# Fitting a nanobody to an acyl carrier protein

A binder at this site had to cover exposed leucine, isoleucine and valine side chains while accommodating the glutamates and arginine beside them. Burying nonpolar surface is generally favorable, but burying a charge without a partner is costly. The target was an acyl carrier protein from Paenibacillus, and the binder was a nanobody (VHH).

Target sequence: MNQNNLSQDINIIRELISSLSEPSRSIDSITTELAIENDLGIDSLQFIRFILEAEERLNRNIFNVENIAEIVTVGDIFELIQK

Starting nanobody: QVQLVESGGGSVQAGGSLRLSCAASGYDFRILIAGWFRQAPGKEREGVAALNVRGGITYYADSVKGRFTVSLDNAKNTVYLQMNSLKPEDTALYYCAAHVEEYDDSGNLISSSYWGQGTQVTVSA

Predicted starting complex, target first:
């Protein structure tokens, strides 16, 4: 994946996280250290929505049983899309 | 490859009930997560109910708690949404979606996400 496609994929992820956060956050405030549940308030139903919509929008199957269990922060997701 | 086909949508008066079905078909796959999502005209798609097969844990949007029940028949690979006490605001196109474990062309175990085409639910006052 080249740098331009990666930047587009990262922006898609930030948009999804921004819209799913509780309370909602601007895209610019979505930084890598933020925890999906504890910092962003994305509960289990919203995280399931995130997984499914992310793979639809990216047109990539990046999530699996092993890596889903390891996702804690936004940075963990960005590492998956860079692989 | 897996296909999801929704059925059971239709028109009903407020206070009525509907049961949606989502039949997953394919070769050598296992449902890990399944859920129902809906989209009303002019609105964003929202989560309605979901089930994590591991542990049998269910999740519901606040707006449907106590009225809707999600379930899975593993033997039939079919996800259900029982909708009771329907309200006009439940009118939407309802999508089934699933995250599954399956094998790729090389025989490797992978996970994939699939969406159905949607089934219309219309609740009149």
């Amino acid at each position: 994946m080249n740098q331009n496609n990666l930047s587009q994929d990262i922006n898609i992820i930030r948009e999804l996280i921004s819209s799913l956060s509780e309370p909602s956050r601007s895209i610019d405030s979505i930084t890598t250290e933020l925890a999906i549940e504890n910092d962003l308030g994305i509960d289990s139903l919203q995280f399931i929505r995130f997984i499914l919509e992310a793979e639809e929008r990216l047109n990539r199957n990046i999530f699996n049983v092993e890596n889903i269990a390891e996702i804690v922060t936004v940075g963990d997701i960005f590492e998956l899309i860079q692989k | 490859q897996v296909q999801l086909v929704e059925s059971g949508g239709g028109s009903v008066q407020a206070g009525g009930s509907l049961r949606l079905s989502c039949a997953a078909s394919g070769y050598d796959f296992r449902i890990l997560i399944a859920g129902w999502f809906r989209q009303a005209p002019g609105k964003e798609r929202e989560g309605v109910a979901a089930l994590n097969v591991r542990g049998g844990i269910t999740y519901y949007a606040d707006s449907v708690k106590g009225r809707f029940t999600v379930s899975l028949d593993n033997a039939k690979n079919t996800v259900y949404l029982q909708m009771n006490s329907l309200k006009p605001e439940d009118t939407a196109l309802y999508y089934c979606a699933a995250h599954v474990e399956e094998y790729d062309d090389s025989g490797n175990l992978i996970s994939s996400s699939y969406w159905g085409q949607g089934t219309q639910v219309t609740v009149s006052a």

All structures and outcomes here were computed from models of the interface, and none was measured. Numbering runs sequentially along each chain, not by an antibody scheme. Each variant was made from the baseline, meaning the best design up to that point.

## 1. A50Y/S112Y/S113Y

The A50Y/S112Y/S113Y variant was predicted to bind the target worse. In the starting nanobody, CDR2 Ala50 rested against target Ile48. In CDR3, Ser112 grazed target Glu55 and Asn61, while Ser113 lay against Leu52 and hydrogen-bonded to Glu55 through both backbone and side chain.

The variant could not be placed reliably on the target. Three tyrosines probably overfilled spaces suited to small residues, though no single mutation could be blamed.

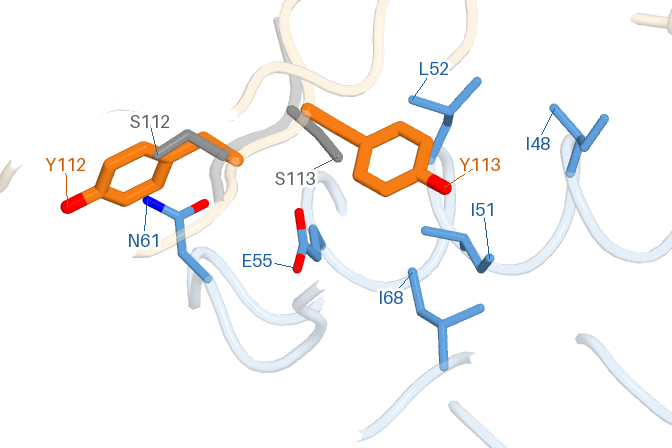
S113Y and S112Y overlaid on the earlier pose near target Leu52, Glu55 and Asn61, with old side chains gray, new ones orange and target residues blue. Throughout, dashed lines are the polar contacts of just the one model drawn; only those that persist from model to model count as bonds in the text.

## 2. Y59F/A98I/S113A

Introduced into the baseline, Y59F/A98I/S113A produced a predicted loss in binding. CDR2 Tyr59 had covered target Ser44, Leu45 and Ile48, and CDR3 Ala98 had only brushed Leu52. No dependable pose emerged. Alanine cannot make the side-chain hydrogen bond that Ser113 offered target Glu55, which may have mattered, but the other two mutations could also have contributed.

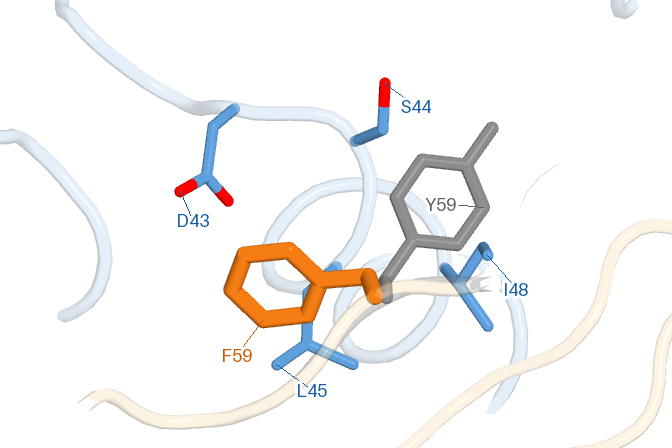
Y59F overlaid on the earlier pose, beside target Ser44, Leu45 and Ile48.

## 3. I33Y

The computed effect of I33Y on binding was positive. This CDR1 position contacted target Ile48 before and after, and CDR3 His99 gained a contact with target Ile51. The broad aromatic ring plausibly suited this nonpolar patch and helped nearby residues settle. I33Y was carried forward.

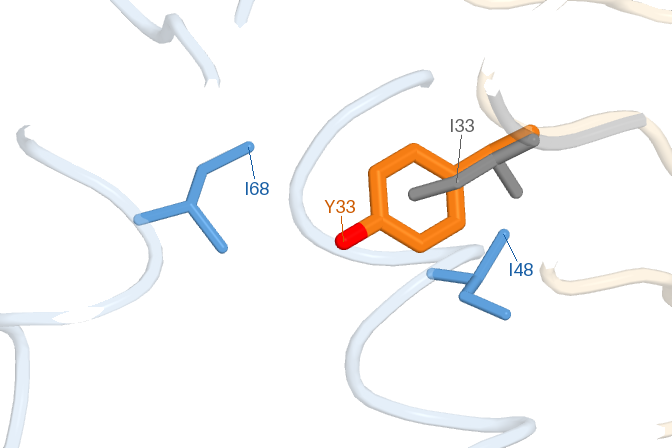
I33Y with target Ile48 and Ile68.

## 4. L51G/A98L/S111T

The L51G/A98L/S111T variant was expected to bind far worse. Binder Leu51, in CDR2, and Ala98 had made only glancing contact with target Ile48 and Leu52, respectively, while CDR3 Ser111 had leaned on Asn64. The model gave no trustworthy complex, and those modest contacts did not explain so large a loss.

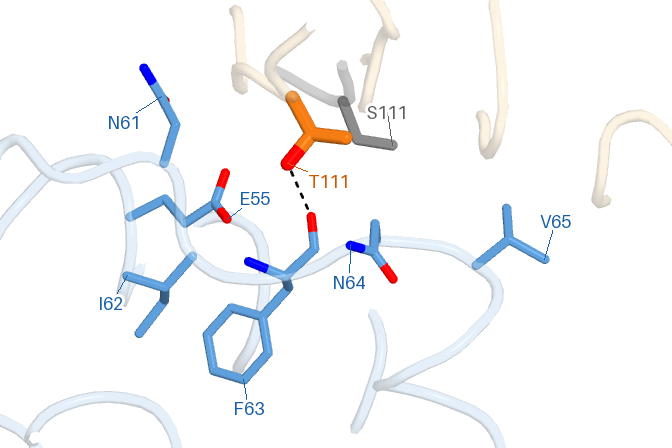
S111T near target Phe63, Asn64 and Val65.

## 5. R54H/Y59R/A97L

R54H/Y59R/A97L produced a large loss in modelled binding. CDR2 Arg54 had skimmed target Val65, Tyr59 had covered the patch around Leu45, and CDR3 Ala97 had sat against Leu52. With no reliable pose, the cause was uncertain. A charge at position 59 may have suited that largely nonpolar patch poorly, or leucine at 97 may have lacked room.

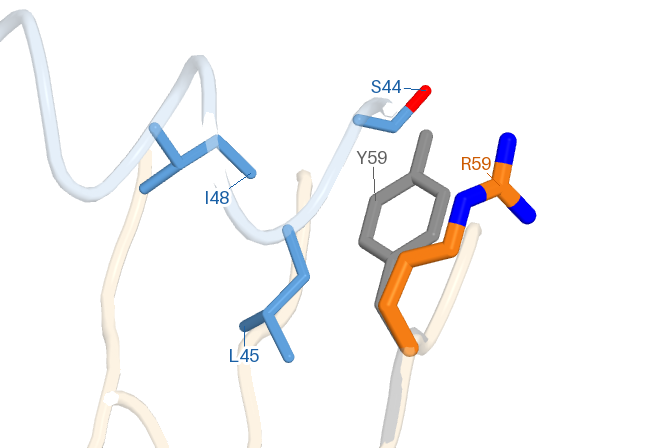
Y59R superimposed on the earlier pose, with target Ser44, Leu45 and Ile48.

## 6. S113T

The predicted effect of S113T was strongly negative. Binder Ser113 had held target Glu55 through backbone and side-chain hydrogen bonds, and the variant had no well-defined pose. Threonine keeps the hydroxyl but adds a methyl on the beta carbon, so the likely problem was crowding or a changed backbone preference.

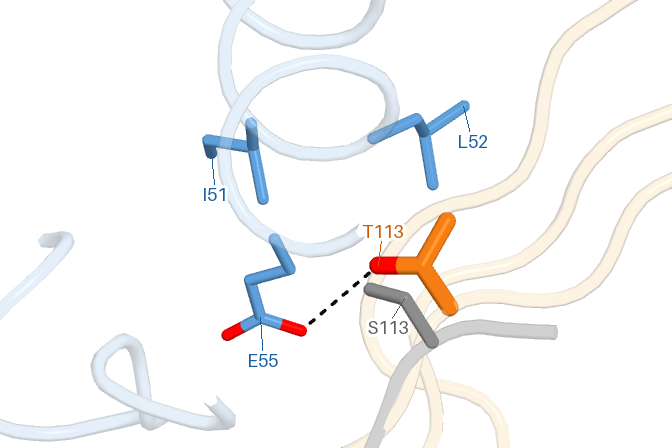
S113T beside target Ile51, Leu52 and Glu55.

## 7. S111G

The S111G variant was predicted to bind better. Binder Ser111 had pressed against target Asn64, whereas glycine only grazed Glu55, Asn61, Phe63 and Asn64. Meanwhile, binder Ser113 recovered the contact with target Leu52 that it had in the starting design. Removing a side chain may have let CDR3 seat more comfortably. S111G joined I33Y in the baseline.

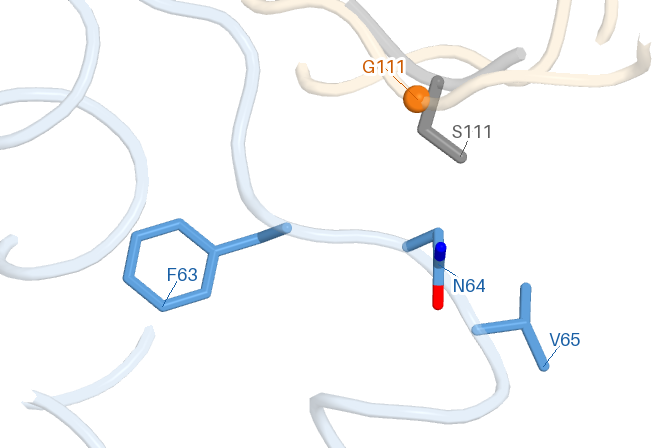
S111G with target Phe63, Asn64 and Val65.

## 8. S113T

Introduced into the Gly111 baseline, S113T again produced a large predicted loss. Binder Ser113 had been touching target Leu52 as well as bonding to Glu55, and threonine left no convincing pose. Any flexibility from the nearby glycine was apparently insufficient to accommodate the methyl.

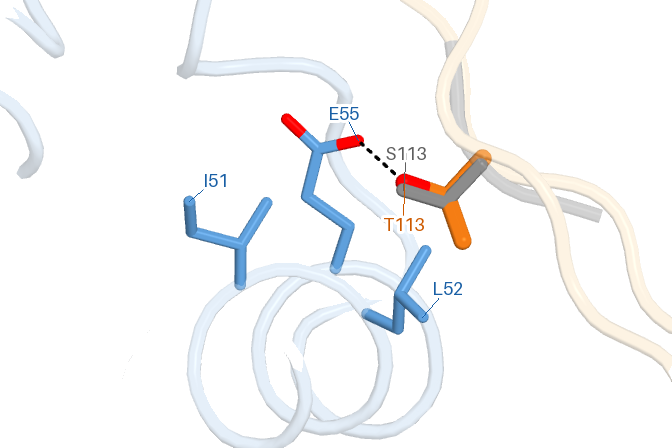
S113T and target residues Ile51, Leu52 and Glu55.

## 9. Y33F/Y59N/A98S

The effect of Y33F/Y59N/A98S on computed binding was strongly negative. Both binder tyrosines had contacted target Ile48, with Tyr59 also covering Ser44 and Leu45, while Ala98 had scarcely reached Leu52. The variant's placement was unresolved. Trading the ring at 59 for a small polar amide was a plausible cause, but was not tested alone.

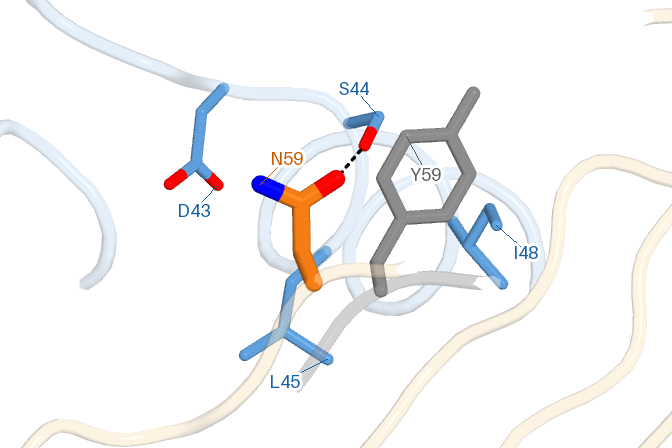
Y59N near target Asp43, Ser44, Leu45 and Ile48.

## 10. I31F/Y33I/S112G

The I31F/Y33I/S112G variant was modelled as binding far worse. CDR1 Ile31 had no consistent target contact, Tyr33 lay against target Ile48, and binder Ser112 by then hydrogen-bonded to target Asn61. No reliable complex was obtained. Undoing the favorable I33Y mutation and removing the serine hydroxyl could both have contributed.

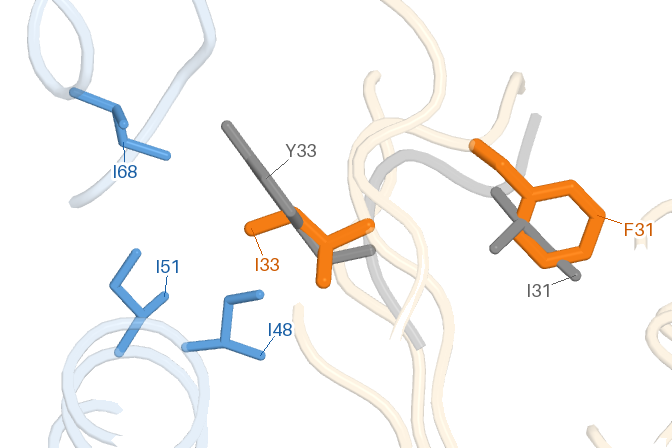
Y33I and I31F with target Ile48, Ile51 and Ile68.

## 11. S113Y

On its own, S113Y produced a large loss in predicted binding. The serine's close fit against target Leu52 and Glu55 gave way to an uncertain pose. Tyrosine carries its hydroxyl much farther from the backbone, so, as with threonine, the result suggested that size and geometry mattered beyond simply having a hydroxyl.

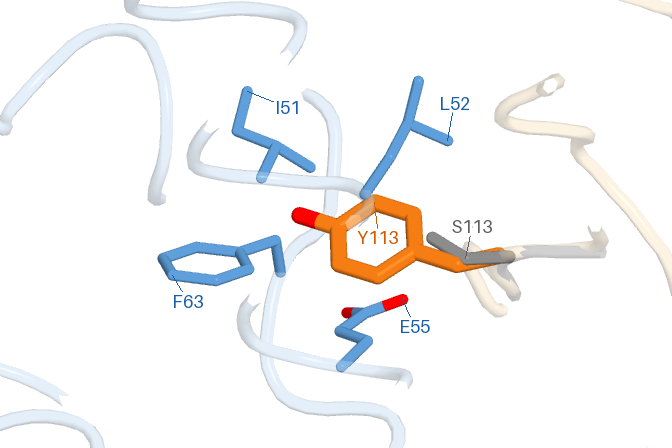
S113Y overlaid on the earlier pose, near target Leu52, Glu55 and Phe63.

## 12. E101N

The modelled effect of E101N was strongly negative. This CDR3 position only brushed target Val65 with either side chain, and binder Tyr33 even gained a contact with target Ile68. The mutation removed a negative charge, but the contacts did not explain the loss.

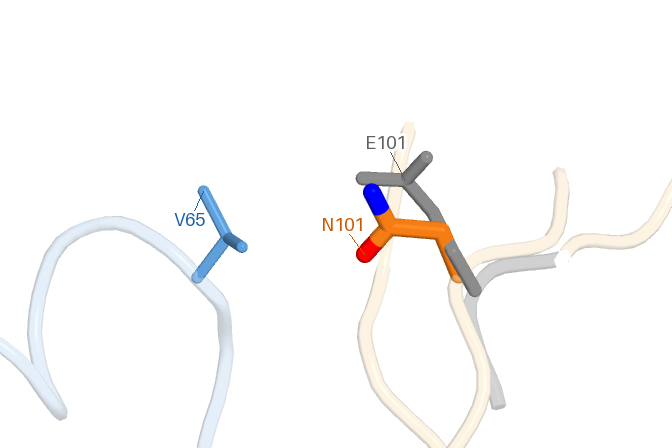
E101N beside target Val65.

## 13. G111W

The G111W variant was predicted to bind far worse. Tryptophan restored the packing against target Asn64 that glycine had given up, and binder Tyr33 reached target Ile68. Added contact was therefore no guarantee of improvement. Since serine and tryptophan both touched Asn64 and both trailed glycine, the loop probably benefited more from compactness or backbone freedom.

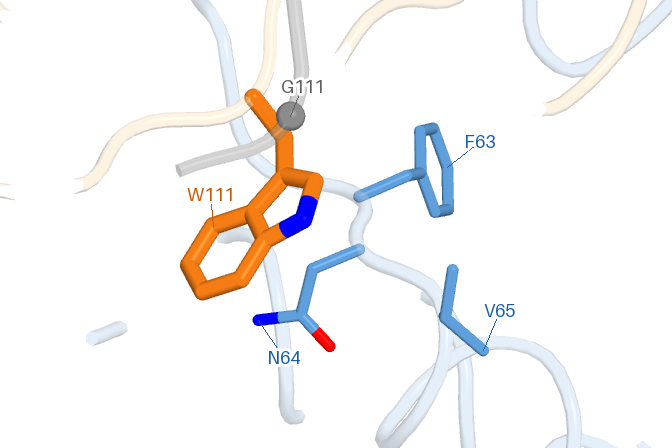
G111W with target Phe63, Asn64 and Val65.

## 14. L32I/R54L/A97G

Introduced into the baseline, L32I/R54L/A97G produced a large gain in predicted binding. CDR1 Leu32 and CDR2 Arg54 both sat against target Val65 in that baseline, as did their replacements. Gly97 retained only a light touch on target Leu52. Elsewhere, binder Tyr33 gained target Ile68, while framework Trp115 lost its hydrogen bond to the Leu52 backbone.

Leucine was plausibly a better neighbor for valine than charged arginine, and glycine may have eased the fit around Leu52. No variant separated these effects, and all three mutations were carried forward.

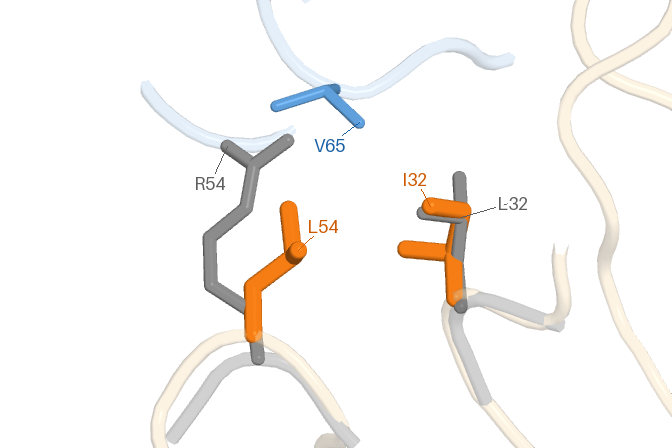
L32I and R54L around target Val65.

## 15. Y33S/Y59V/I110V

The effect of Y33S/Y59V/I110V on expected binding was strongly negative. Binder Ser33 kept target Ile48 but lost Ile68, and Val59 kept target Ser44 and Leu45 but lost Ile48. CDR3 position 110 lost its faint contact with target Asn61, although binder Ser112 gained a hydrogen bond to that residue. Reduced coverage of the two isoleucines was a likely explanation.

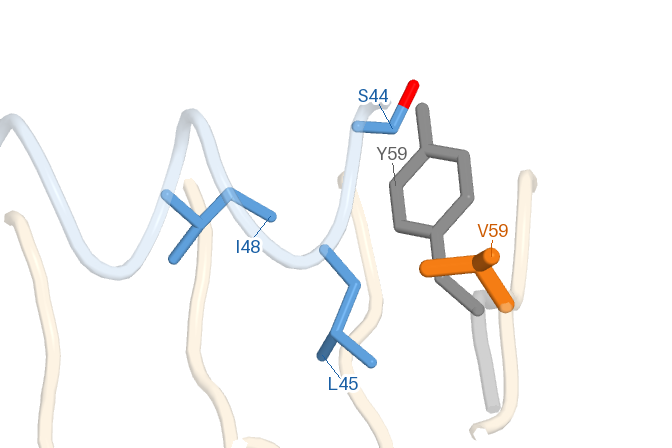
Y59V with target Ser44, Leu45 and Ile48.

## 16. G97V

The G97V variant was predicted to bind far worse. Binder Gly97 had just grazed target Leu52, and with valine the nanobody could not be positioned reliably. There was probably too little room for a branched side chain, which also fitted the earlier variant containing A97L.

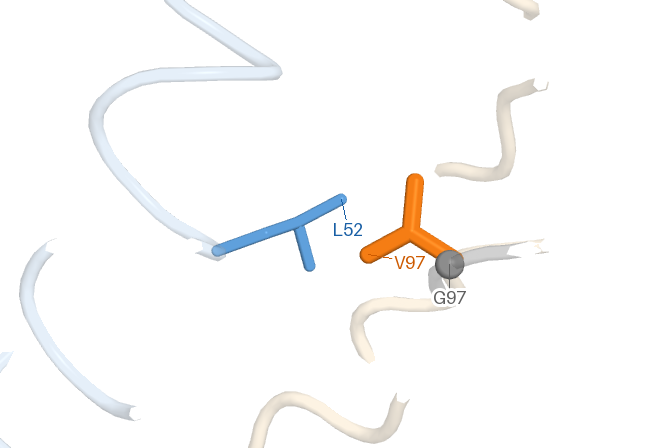
G97V superimposed on the earlier pose, beside target Leu52.

## The resulting design and the target's preferences

The best design was variant 14, carrying L32I/I33Y/R54L/A97G/S111G relative to the start. It was predicted to bind far better than the starting nanobody, and its interface was modelled with confidence.

Final nanobody: QVQLVESGGGSVQAGGSLRLSCAASGYDFRIIYAGWFRQAPGKEREGVAALNVLGGITYYADSVKGRFTVSLDNAKNTVYLQMNSLKPEDTALYYCGAHVEEYDDSGNLIGSSYWGQGTQVTVSA

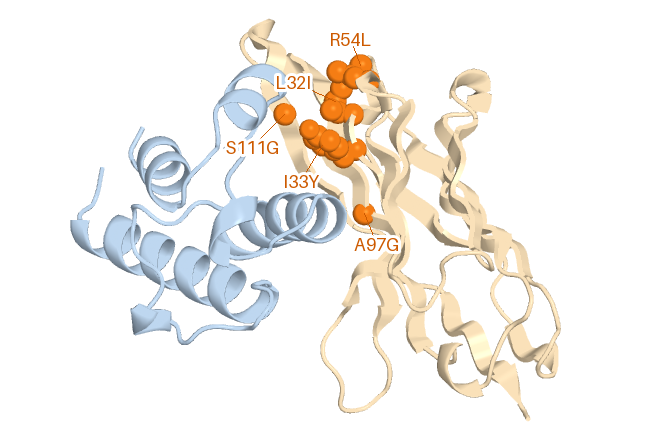
The whole final complex, with the target pale blue, the binder pale orange and side chains that differ from the start as orange spheres.

The predictions favored broad side chains over the target's nonpolar surface. Binder Tyr33 covered target Ile48 and Ile68, and Tyr59 covered Ser44, Leu45 and Ile48, with binder Ala50 also against Ile48. The nanobody's aliphatic Ile32 and Leu54 met target Val65. Among these positions, only 33 was tested alone.

Several unmutated binder residues completed the interface. Framework Phe37 and Trp115 lay against target Leu52, framework Arg45 formed salt bridges with Glu53 and Glu56, and His99 touched target Ile51 and hydrogen-bonded to the Phe63 backbone.

In CDR3, the predictions favored small residues: glycine at 111, glycine over valine at 97, and serine at 113 to pair with target Glu55. They argued against adding bulk or branching at those positions, against replacing binder Glu101 with asparagine and, less directly, against shrinking the two tyrosines.